Side-chain swaps in a nanobody against an HxlR-type protein

The target was an HTH hxlR-type domain-containing protein from Ktedonobacterales.

Target sequence: MLELIADKWTALIFALLERQPTRFNELQRAIDGISHKVLTQTLRNLEQRGIVQRKITPTNPPAVEYSLSPLGITLIPLMAMLRQWAEEHMEEVEQARLVYGEKEEKIYG

Starting nanobody, numbered sequentially along the chain: QLQLVESGGGLVQAGGSMRLSCAASRNIGNMLMGWHRQAPGKQRELVAKILTKLPDYADSVKGRFTISRDNTKNTVYLQMNSLKVEDTAVYYCAAGFRLNTWKYWGQGTQVTVSS

This is the structural model for those sequences.
């Protein structure tokens, strides 16, 4: 569960599905760099856990769209808080990475 | 922390066009980005927002304004065409992580439309 909701593709899928129910191809076009295989697997994993669901939209012709389940909606504010924490601490995290990389370079270089 | 700086505002005659820019201090990636405006004595209102490359607009500006983003330049744009006197306001760039929740704000840029 935590590995799935921590995935970078999951955050984008949630943001897009919060906006509106969305077809597979529309999700893929909206997410730069996602492969068909990765999107398929991610949506399947979310659906298997009851977080995402499929809806038939009464259009002509009928369309199959993904949406967030009631359970999936409860995760939106939690994911937003994690993303905000990351943005607020990004400089500190990056500084730590640079210091670590500098230590590794001195040891082996 | 993320900083947003607007530019491109000024004086324009009704019927004219203007393009606003919002420069972000770092990669804006997959953040929700938007433009709000506040006329004197009125509440701040959303004008346009963009999630990834999917825009949404207030009814009062549909067909006249276009929001876009260039993540390689960490910049969001608002193209304003067919400007009206009622478009006069301070325009603010904003960013957030979920629909209709704005965490970071620019200082604003004045747009004045004269008849």
């Amino acid at each position: 569960m935590l590995e799935l909701i921590a995935d970078k593709w999951t955050a984008l899928i949630f943001a897009l599905l919060e906006r509106q129910p969305t077809r597979f191809n529309e999700l893929q076009r909206a997410i730069d760099g996602i492969s068909h295989k990765v999107l398929t697997q991610t949506l399947r994993n979310l659906e298997q856990r009851g977080i995402v669901q499929r809806k038939i939209t009464p259009t002509n012709p009928p369309a199959v769209e993904y949406s967030l389940s009631p359970l999936g909606i409860t995760l939106i504010p939690l994911m937003a808080m994690l993303r905000q924490w990351a943005e607020e601490h990004m400089e500190e995290v990056e500084q730590a990475r640079l210091v670590y990389g500098e230590k590794e370079e001195k040891i082996y270089g | 922390q993320l900083q947003l700086v607007e530019s491109g505002g000024g004086l324009v005659q009704a019927g004219g066009s203007m393009r606003l820019s919002c420069a972000a201090s770092r990669n804006i990636g997959n953040m929700l980005m938007g433009w709000h405006r506040q006329a004197p004595g009125k509440q701040r209102e959303l004008v346009a927002k963009i999630l990834t490359k999917l825009p949404d607009y207030a009814d009062s500006v549909k067909g006249r304004f276009t929001i876009s983003r260039d993540n390689t330049k960490n910049t969001v744009y608002l193209q304003m065409n067919s400007l009206k006197v009622e478009d006069t306001a301070v325009y603010y760039c904003a960013a957030g992580f979920r629909l209709n929740t704005w965490k970071y704000w620019g200082q604003g840029t004045q747009v004045t439309v004269s008849s």

Nothing here was measured: every structure and every effect on binding came from computational prediction.

Step 1 made two swaps in the binder's CDR3 loop, Arg98Gly and Lys103Gln. Arg98 had formed a salt bridge with target Glu18 and touched Ile76 and Ala80, while Lys103 lay against target Gln84. The predicted effect on binding was strongly unfavorable. No reliable bound arrangement emerged, perhaps because nothing made up for the arginine's contacts. The starting design remained the parent sequence, the best so far and the base for further swaps.

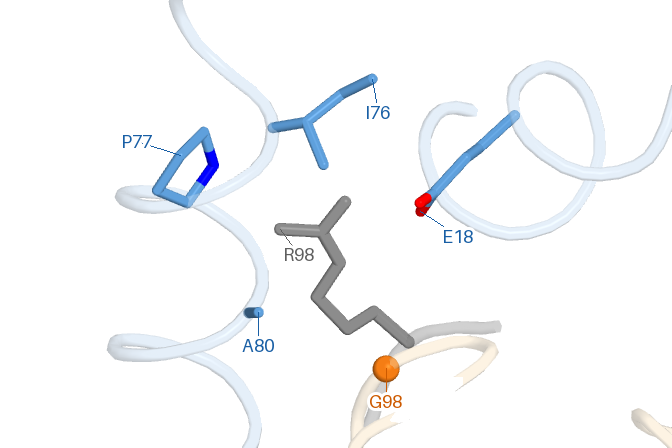
Binder Arg98Gly near target Glu18, Ile76 and Ala80, with the old side chain gray, the new one orange and target residues blue. The close-ups each come from a single predicted structure, whose polar contacts are dashed; the description keeps to bonds found in a majority of the models.

Step 2 combined Phe97Tyr and Leu99Tyr. Binder Phe97 had rested on target Ala80, Arg83, Gln84 and Glu87, and Leu99 had made a backbone hydrogen bond to target Glu18. Predicted binding was about indistinguishable from that of the parent sequence, which was kept. Both tyrosines preserved these contacts, and Tyr99 also reached target Arg19, suggesting room for a ring at either position.

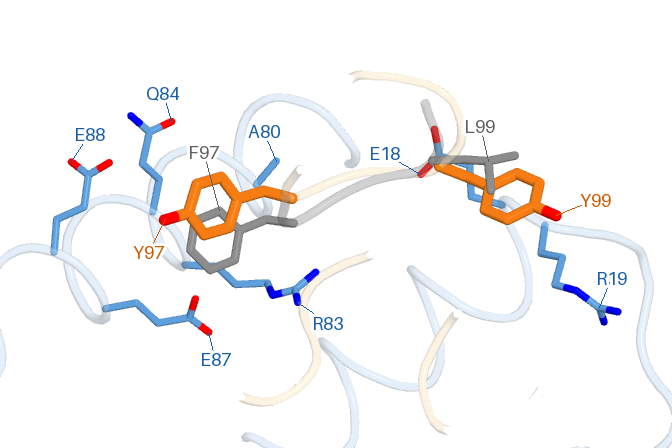
Phe97Tyr and Leu99Tyr with target Glu18, Arg19, Arg83 and Gln84.

Step 3 introduced Arg26His and Arg98Tyr. Binder Arg26, in CDR1, had formed salt bridges with target Glu87 and Glu91, as Arg98 had with target Glu18. The computed outcome was a steep decline in binding. The variant could not be placed with confidence, plausibly because two largely neutral rings could not replace those charge pairs.

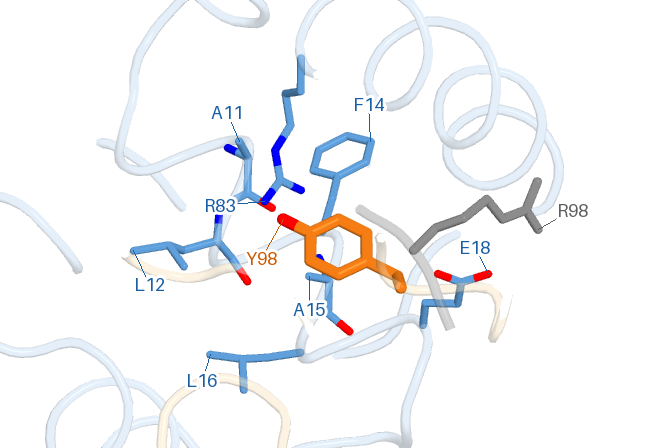
Arg98Tyr near target Phe14, Ala15 and Glu18.

Step 4 paired Asn30Leu with Leu51Arg. Binder Asn30 had touched target Leu12, and Leu51, in CDR2, had nestled against target Ala15, Leu16 and Arg19. In this variant, the modelled interaction was greatly weakened, leaving no trustworthy contacts. A positive charge on a greasy patch beside target Arg19 may have been costly, though neither swap was tested alone.

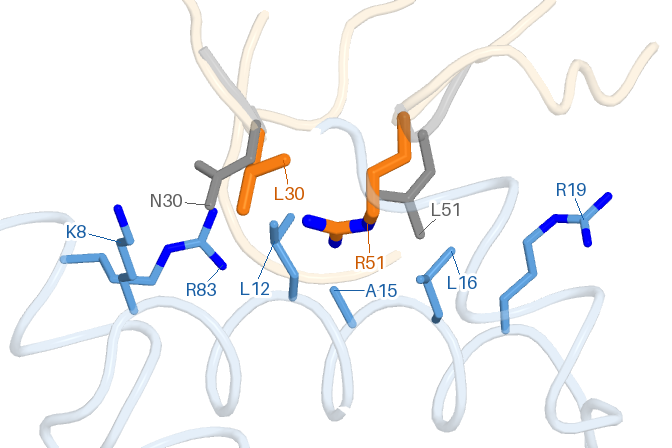
Leu51Arg and Asn30Leu with target Leu12, Leu16 and Arg19.

Step 5 tried Leu51Lys and Leu54Tyr. Both binder leucines had touched target Arg19, with Leu54 also meeting target Ala30. For binding, the pair was predicted to be very harmful, and its placement was uncertain. Lysine could have brought the same charge problem as arginine, and tyrosine may have been too bulky.

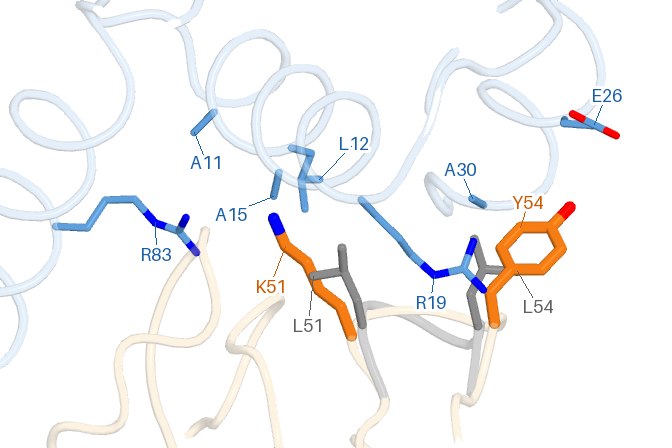
Leu51Lys and Leu54Tyr with target Ala15, Arg19 and Ala30.

Step 6 made Phe97Asp and Tyr104His. Binder Phe97 had covered the target helix from Ala80 to Glu87, and Tyr104 had leaned on that same glutamate. The prediction was strongly unfavorable, with no dependable complex. Aspartate likely gave up a broad packing surface while bringing negative charge near an acidic residue.

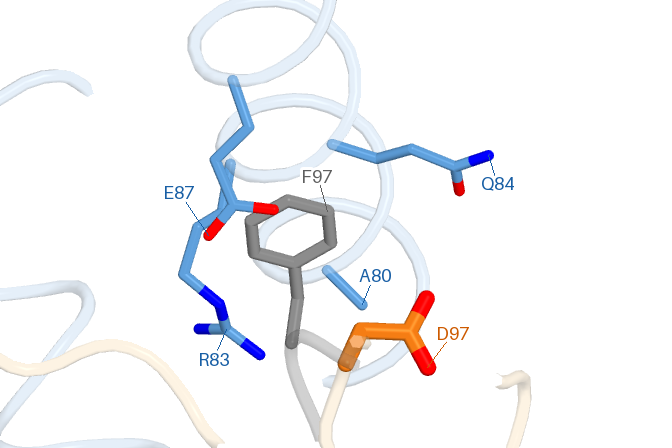
Phe97Asp against target Ala80, Arg83, Gln84 and Glu87.

Step 7 joined Leu54Asp to Phe97Leu, replacing the binder leucine on target Arg19 and Ala30 and the ring beside target Arg83. Binding was expected to be far looser than for the parent sequence. The geometry was unresolved, but both swaps reduced nonpolar surface, which may have mattered more than any attraction between aspartate and target Arg19.

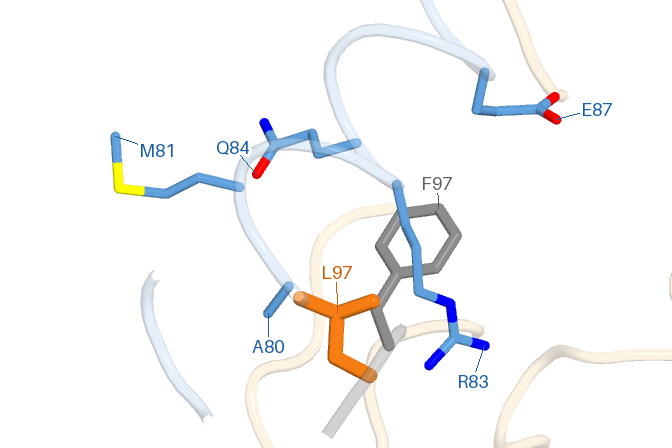
Phe97Leu against target Ala80, Arg83 and Gln84.

Step 8 brought in Asn30Lys and Arg98Gly, at binder positions that had touched target Leu12 and Glu18, respectively. The result was a sharp decline in predicted binding, without a convincing fit. Lysine was probably a poor partner for the target leucine, offering little in return for the lost salt bridge.

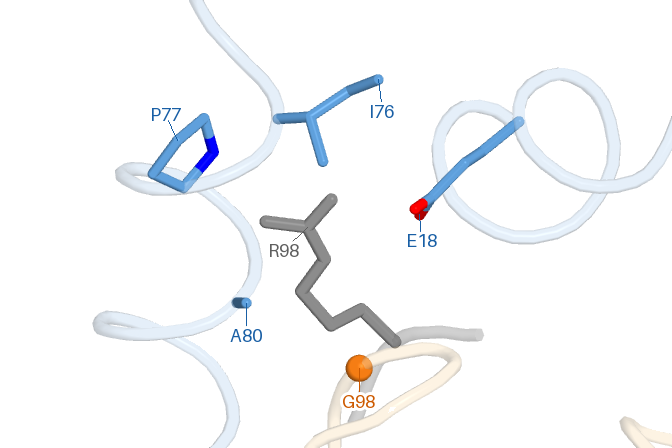
Arg98Gly near target Glu18, Ile76 and Ala80.

Step 9 tested Thr52Leu and Leu99Phe. Binder Thr52 had hydrogen-bonded to the backbone of target Ala30, and Leu99 had used its own backbone to bond to target Glu18. In this variant, the modelled interaction was roughly preserved, and the parent sequence stayed. Leu52 packed against target Leu12, Leu16 and Ala30, and Phe99 against target Glu18 and Arg19, but both hydrogen bonds disappeared. Added packing seemingly balanced lost polar contacts.

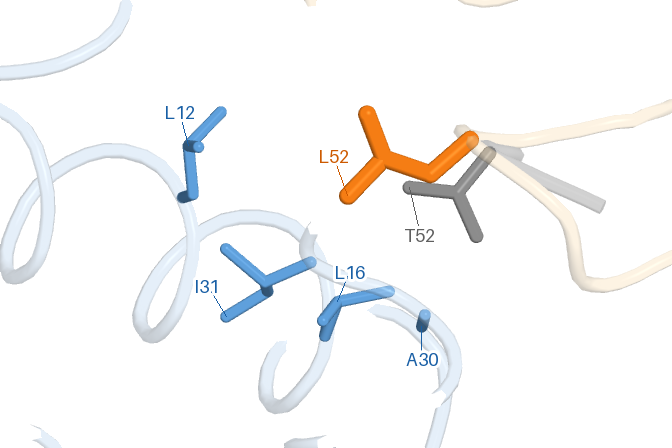
Thr52Leu among target Leu12, Leu16, Ala30 and Ile31.

Step 10 combined Met31Tyr and Leu51Trp. Binder Met31 had only grazed target Arg83, whereas Leu51 sat against target Ala15 and Leu16. For computed binding, the swaps were very harmful. No clear docking emerged, and the large rings may simply have lacked room.

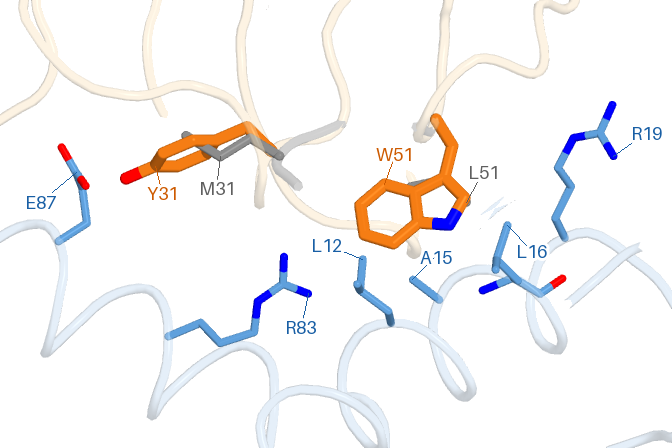
Leu51Trp and Met31Tyr with target Ala15, Leu16 and Arg83.

Step 11 paired Asn30Phe with Leu54Lys. Binder Asn30 had contacted target Leu12, and Leu54 had lain on target Arg19 and Ala30. The predicted effect was heavily unfavorable. There was no reliable structure to inspect, but repulsion between the new lysine and target Arg19 was a reasonable suspect.

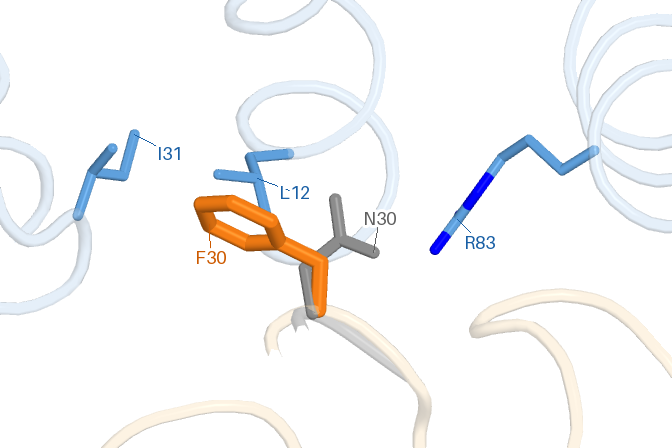
Asn30Phe near target Leu12, Ile31 and Arg83.

Step 12 made Arg26Lys and Asp56Arg. Binder Arg26 had paired with target Glu87 and Glu91, and Asp56 with target Arg19. Modelled binding was much looser than for the parent sequence, with no settled orientation. The charge reversal at binder position 56 probably turned an attraction into a repulsion.

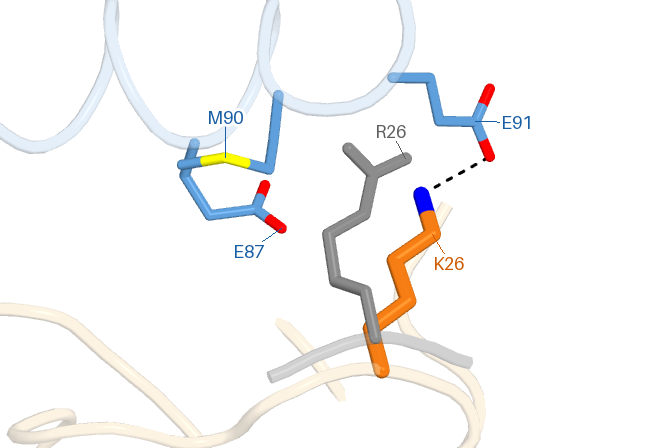
Arg26Lys beside target Glu87, Met90 and Glu91.

Step 13 introduced Arg26Lys and Arg98Lys, exchanging both binder arginines that had bridged to target glutamates. The predicted outcome was a large decline, and the contacts could not be assigned. Since charge was conserved, arginine's reach or hydrogen-bonding geometry apparently mattered at one or both sites in this parent sequence.

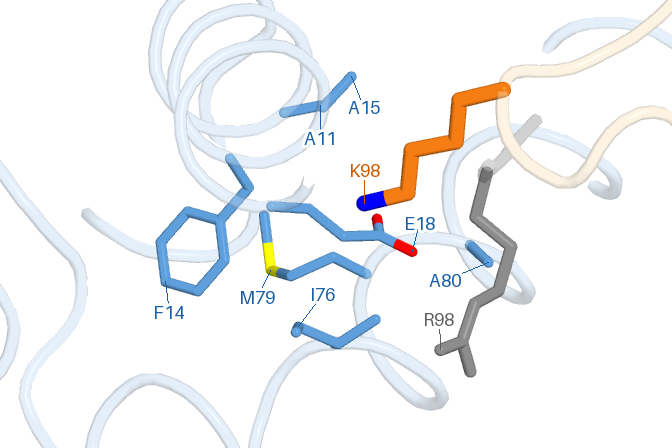
Arg98Lys near target Glu18, Ile76 and Ala80.

Step 14 combined Leu99Phe and Lys103Gln. Binder Leu99 had contacted target Glu18, and Lys103 had rested on target Gln84. In this variant, the predicted interaction was strengthened, and it became the parent sequence. Phe99 kept the backbone hydrogen bond to target Glu18 while extending onto Arg19, and Gln103 hydrogen-bonded to target Gln84. Either gain could have helped. Each swap had appeared earlier with a different partner and no net benefit, a reminder that a pair's outcome says little about one member.

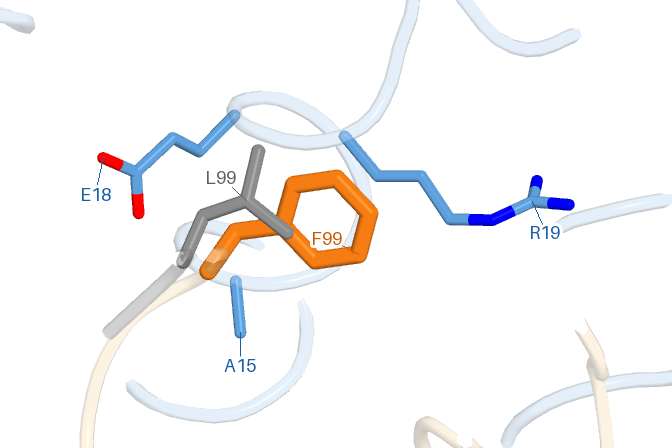
Leu99Phe against target Ala15, Glu18 and Arg19.

Step 15 applied Asn30Phe and Arg98Gly. In the new parent sequence, Asn30 touched target Leu12 and made a backbone hydrogen bond to target Arg83, while Arg98 still bridged to target Glu18. For binding, the pair was predicted to be beneficial, and both swaps were carried forward. Phe30 packed against target Lys8 and Leu12, Gly98 scarcely met the target, and binder Asn100 now hydrogen-bonded to target Glu18. The new ring and bond, perhaps helped by binder Phe99, may have supplied compensation that was missing in steps 1 and 8. Glycine itself was not shown to help.

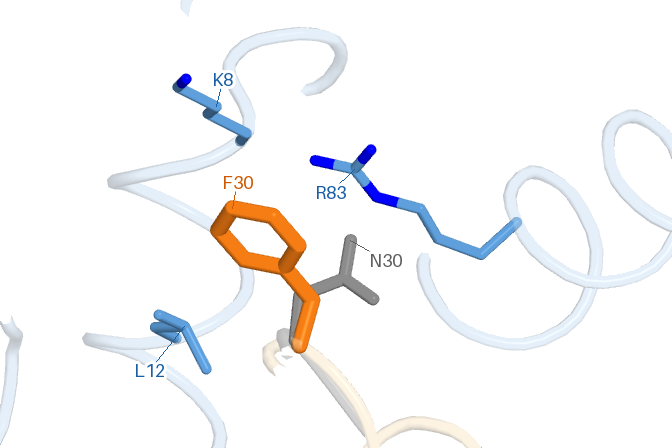
Asn30Phe with target Lys8, Leu12 and Arg83.

Step 16 tried Phe97Arg and Phe99Gly. Binder Phe97 had lain across target Ala80, Arg83 and Gln84, and Phe99 across target Glu18 and Arg19. The computed effect was strongly unfavorable, with no credible complex, so the parent sequence stood. Losing both rings likely stripped away much of CDR3's packing, and target Arg83 may have repelled the new arginine.

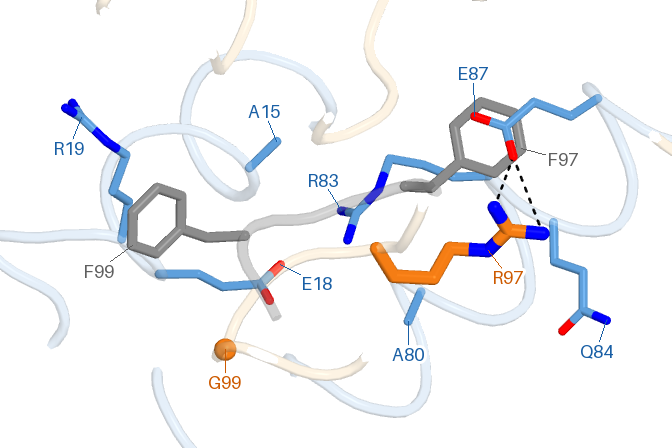
Phe97Arg and Phe99Gly with target Glu18, Arg19, Arg83 and Gln84.

Step 17 made Trp102Phe and Gln103His. Binder Trp102 had no consistent target contact, while Gln103 by then merely rested against target Gln84. Binding was predicted to be tighter than for the parent sequence, and both swaps were kept. His103 both packed against and hydrogen-bonded to target Gln84, and binder Tyr104 gained a hydrogen bond to target Glu88, although Phe97 lost touch with target Glu87. Histidine's polar ring offered the more direct explanation, but Phe102, still without steady contact, could have reshaped the loop.

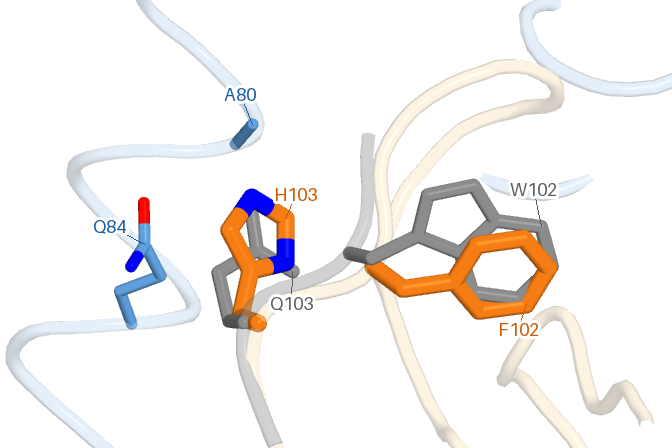
Gln103His and Trp102Phe with target Ala80 and Gln84.

That variant was the best overall, carrying Asn30Phe, Arg98Gly, Leu99Phe, Trp102Phe and Lys103His. Its predicted binding was far better than the starting design's, and its interface was modelled with moderate confidence.

Final nanobody: QLQLVESGGGLVQAGGSMRLSCAASRNIGFMLMGWHRQAPGKQRELVAKILTKLPDYADSVKGRFTISRDNTKNTVYLQMNSLKVEDTAVYYCAAGFGFNTFHYWGQGTQVTVSS

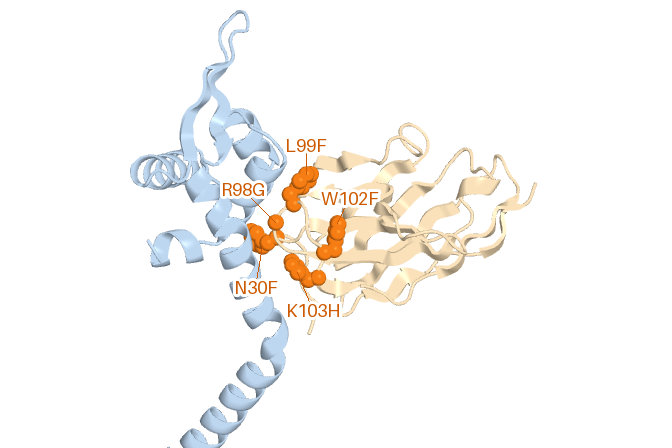
The whole final complex, with the target pale blue, the binder pale orange and side chains that differ from the start as orange spheres.

Taken together, the predictions favored aromatic rings at three binder positions: 30 against target Lys8 and Leu12, 97 against target Ala80, Arg83 and Gln84, and 99 against target Glu18 and Arg19. They also favored keeping the medium-sized, nonpolar leucines at binder positions 51 and 54.

Around that packing, the preferred design matched charges: binder Arg26 with target Glu87 and Glu91, binder Lys53 with target Asp32, and binder Asp56 with target Arg19. Binder Asn100, His103 and Tyr104 supplied hydrogen bonds to target Glu18, Gln84 and Glu88, respectively. Binder Arg98 appeared dispensable only with Phe30 and Phe99 present and target Glu18 otherwise engaged.

The predictions argued against charge or great bulk at binder positions 51 and 54, a nonaromatic residue at 97, positive charge at 56, and replacing Arg26. Because every swap came paired with another, each of these preferences remained an inference.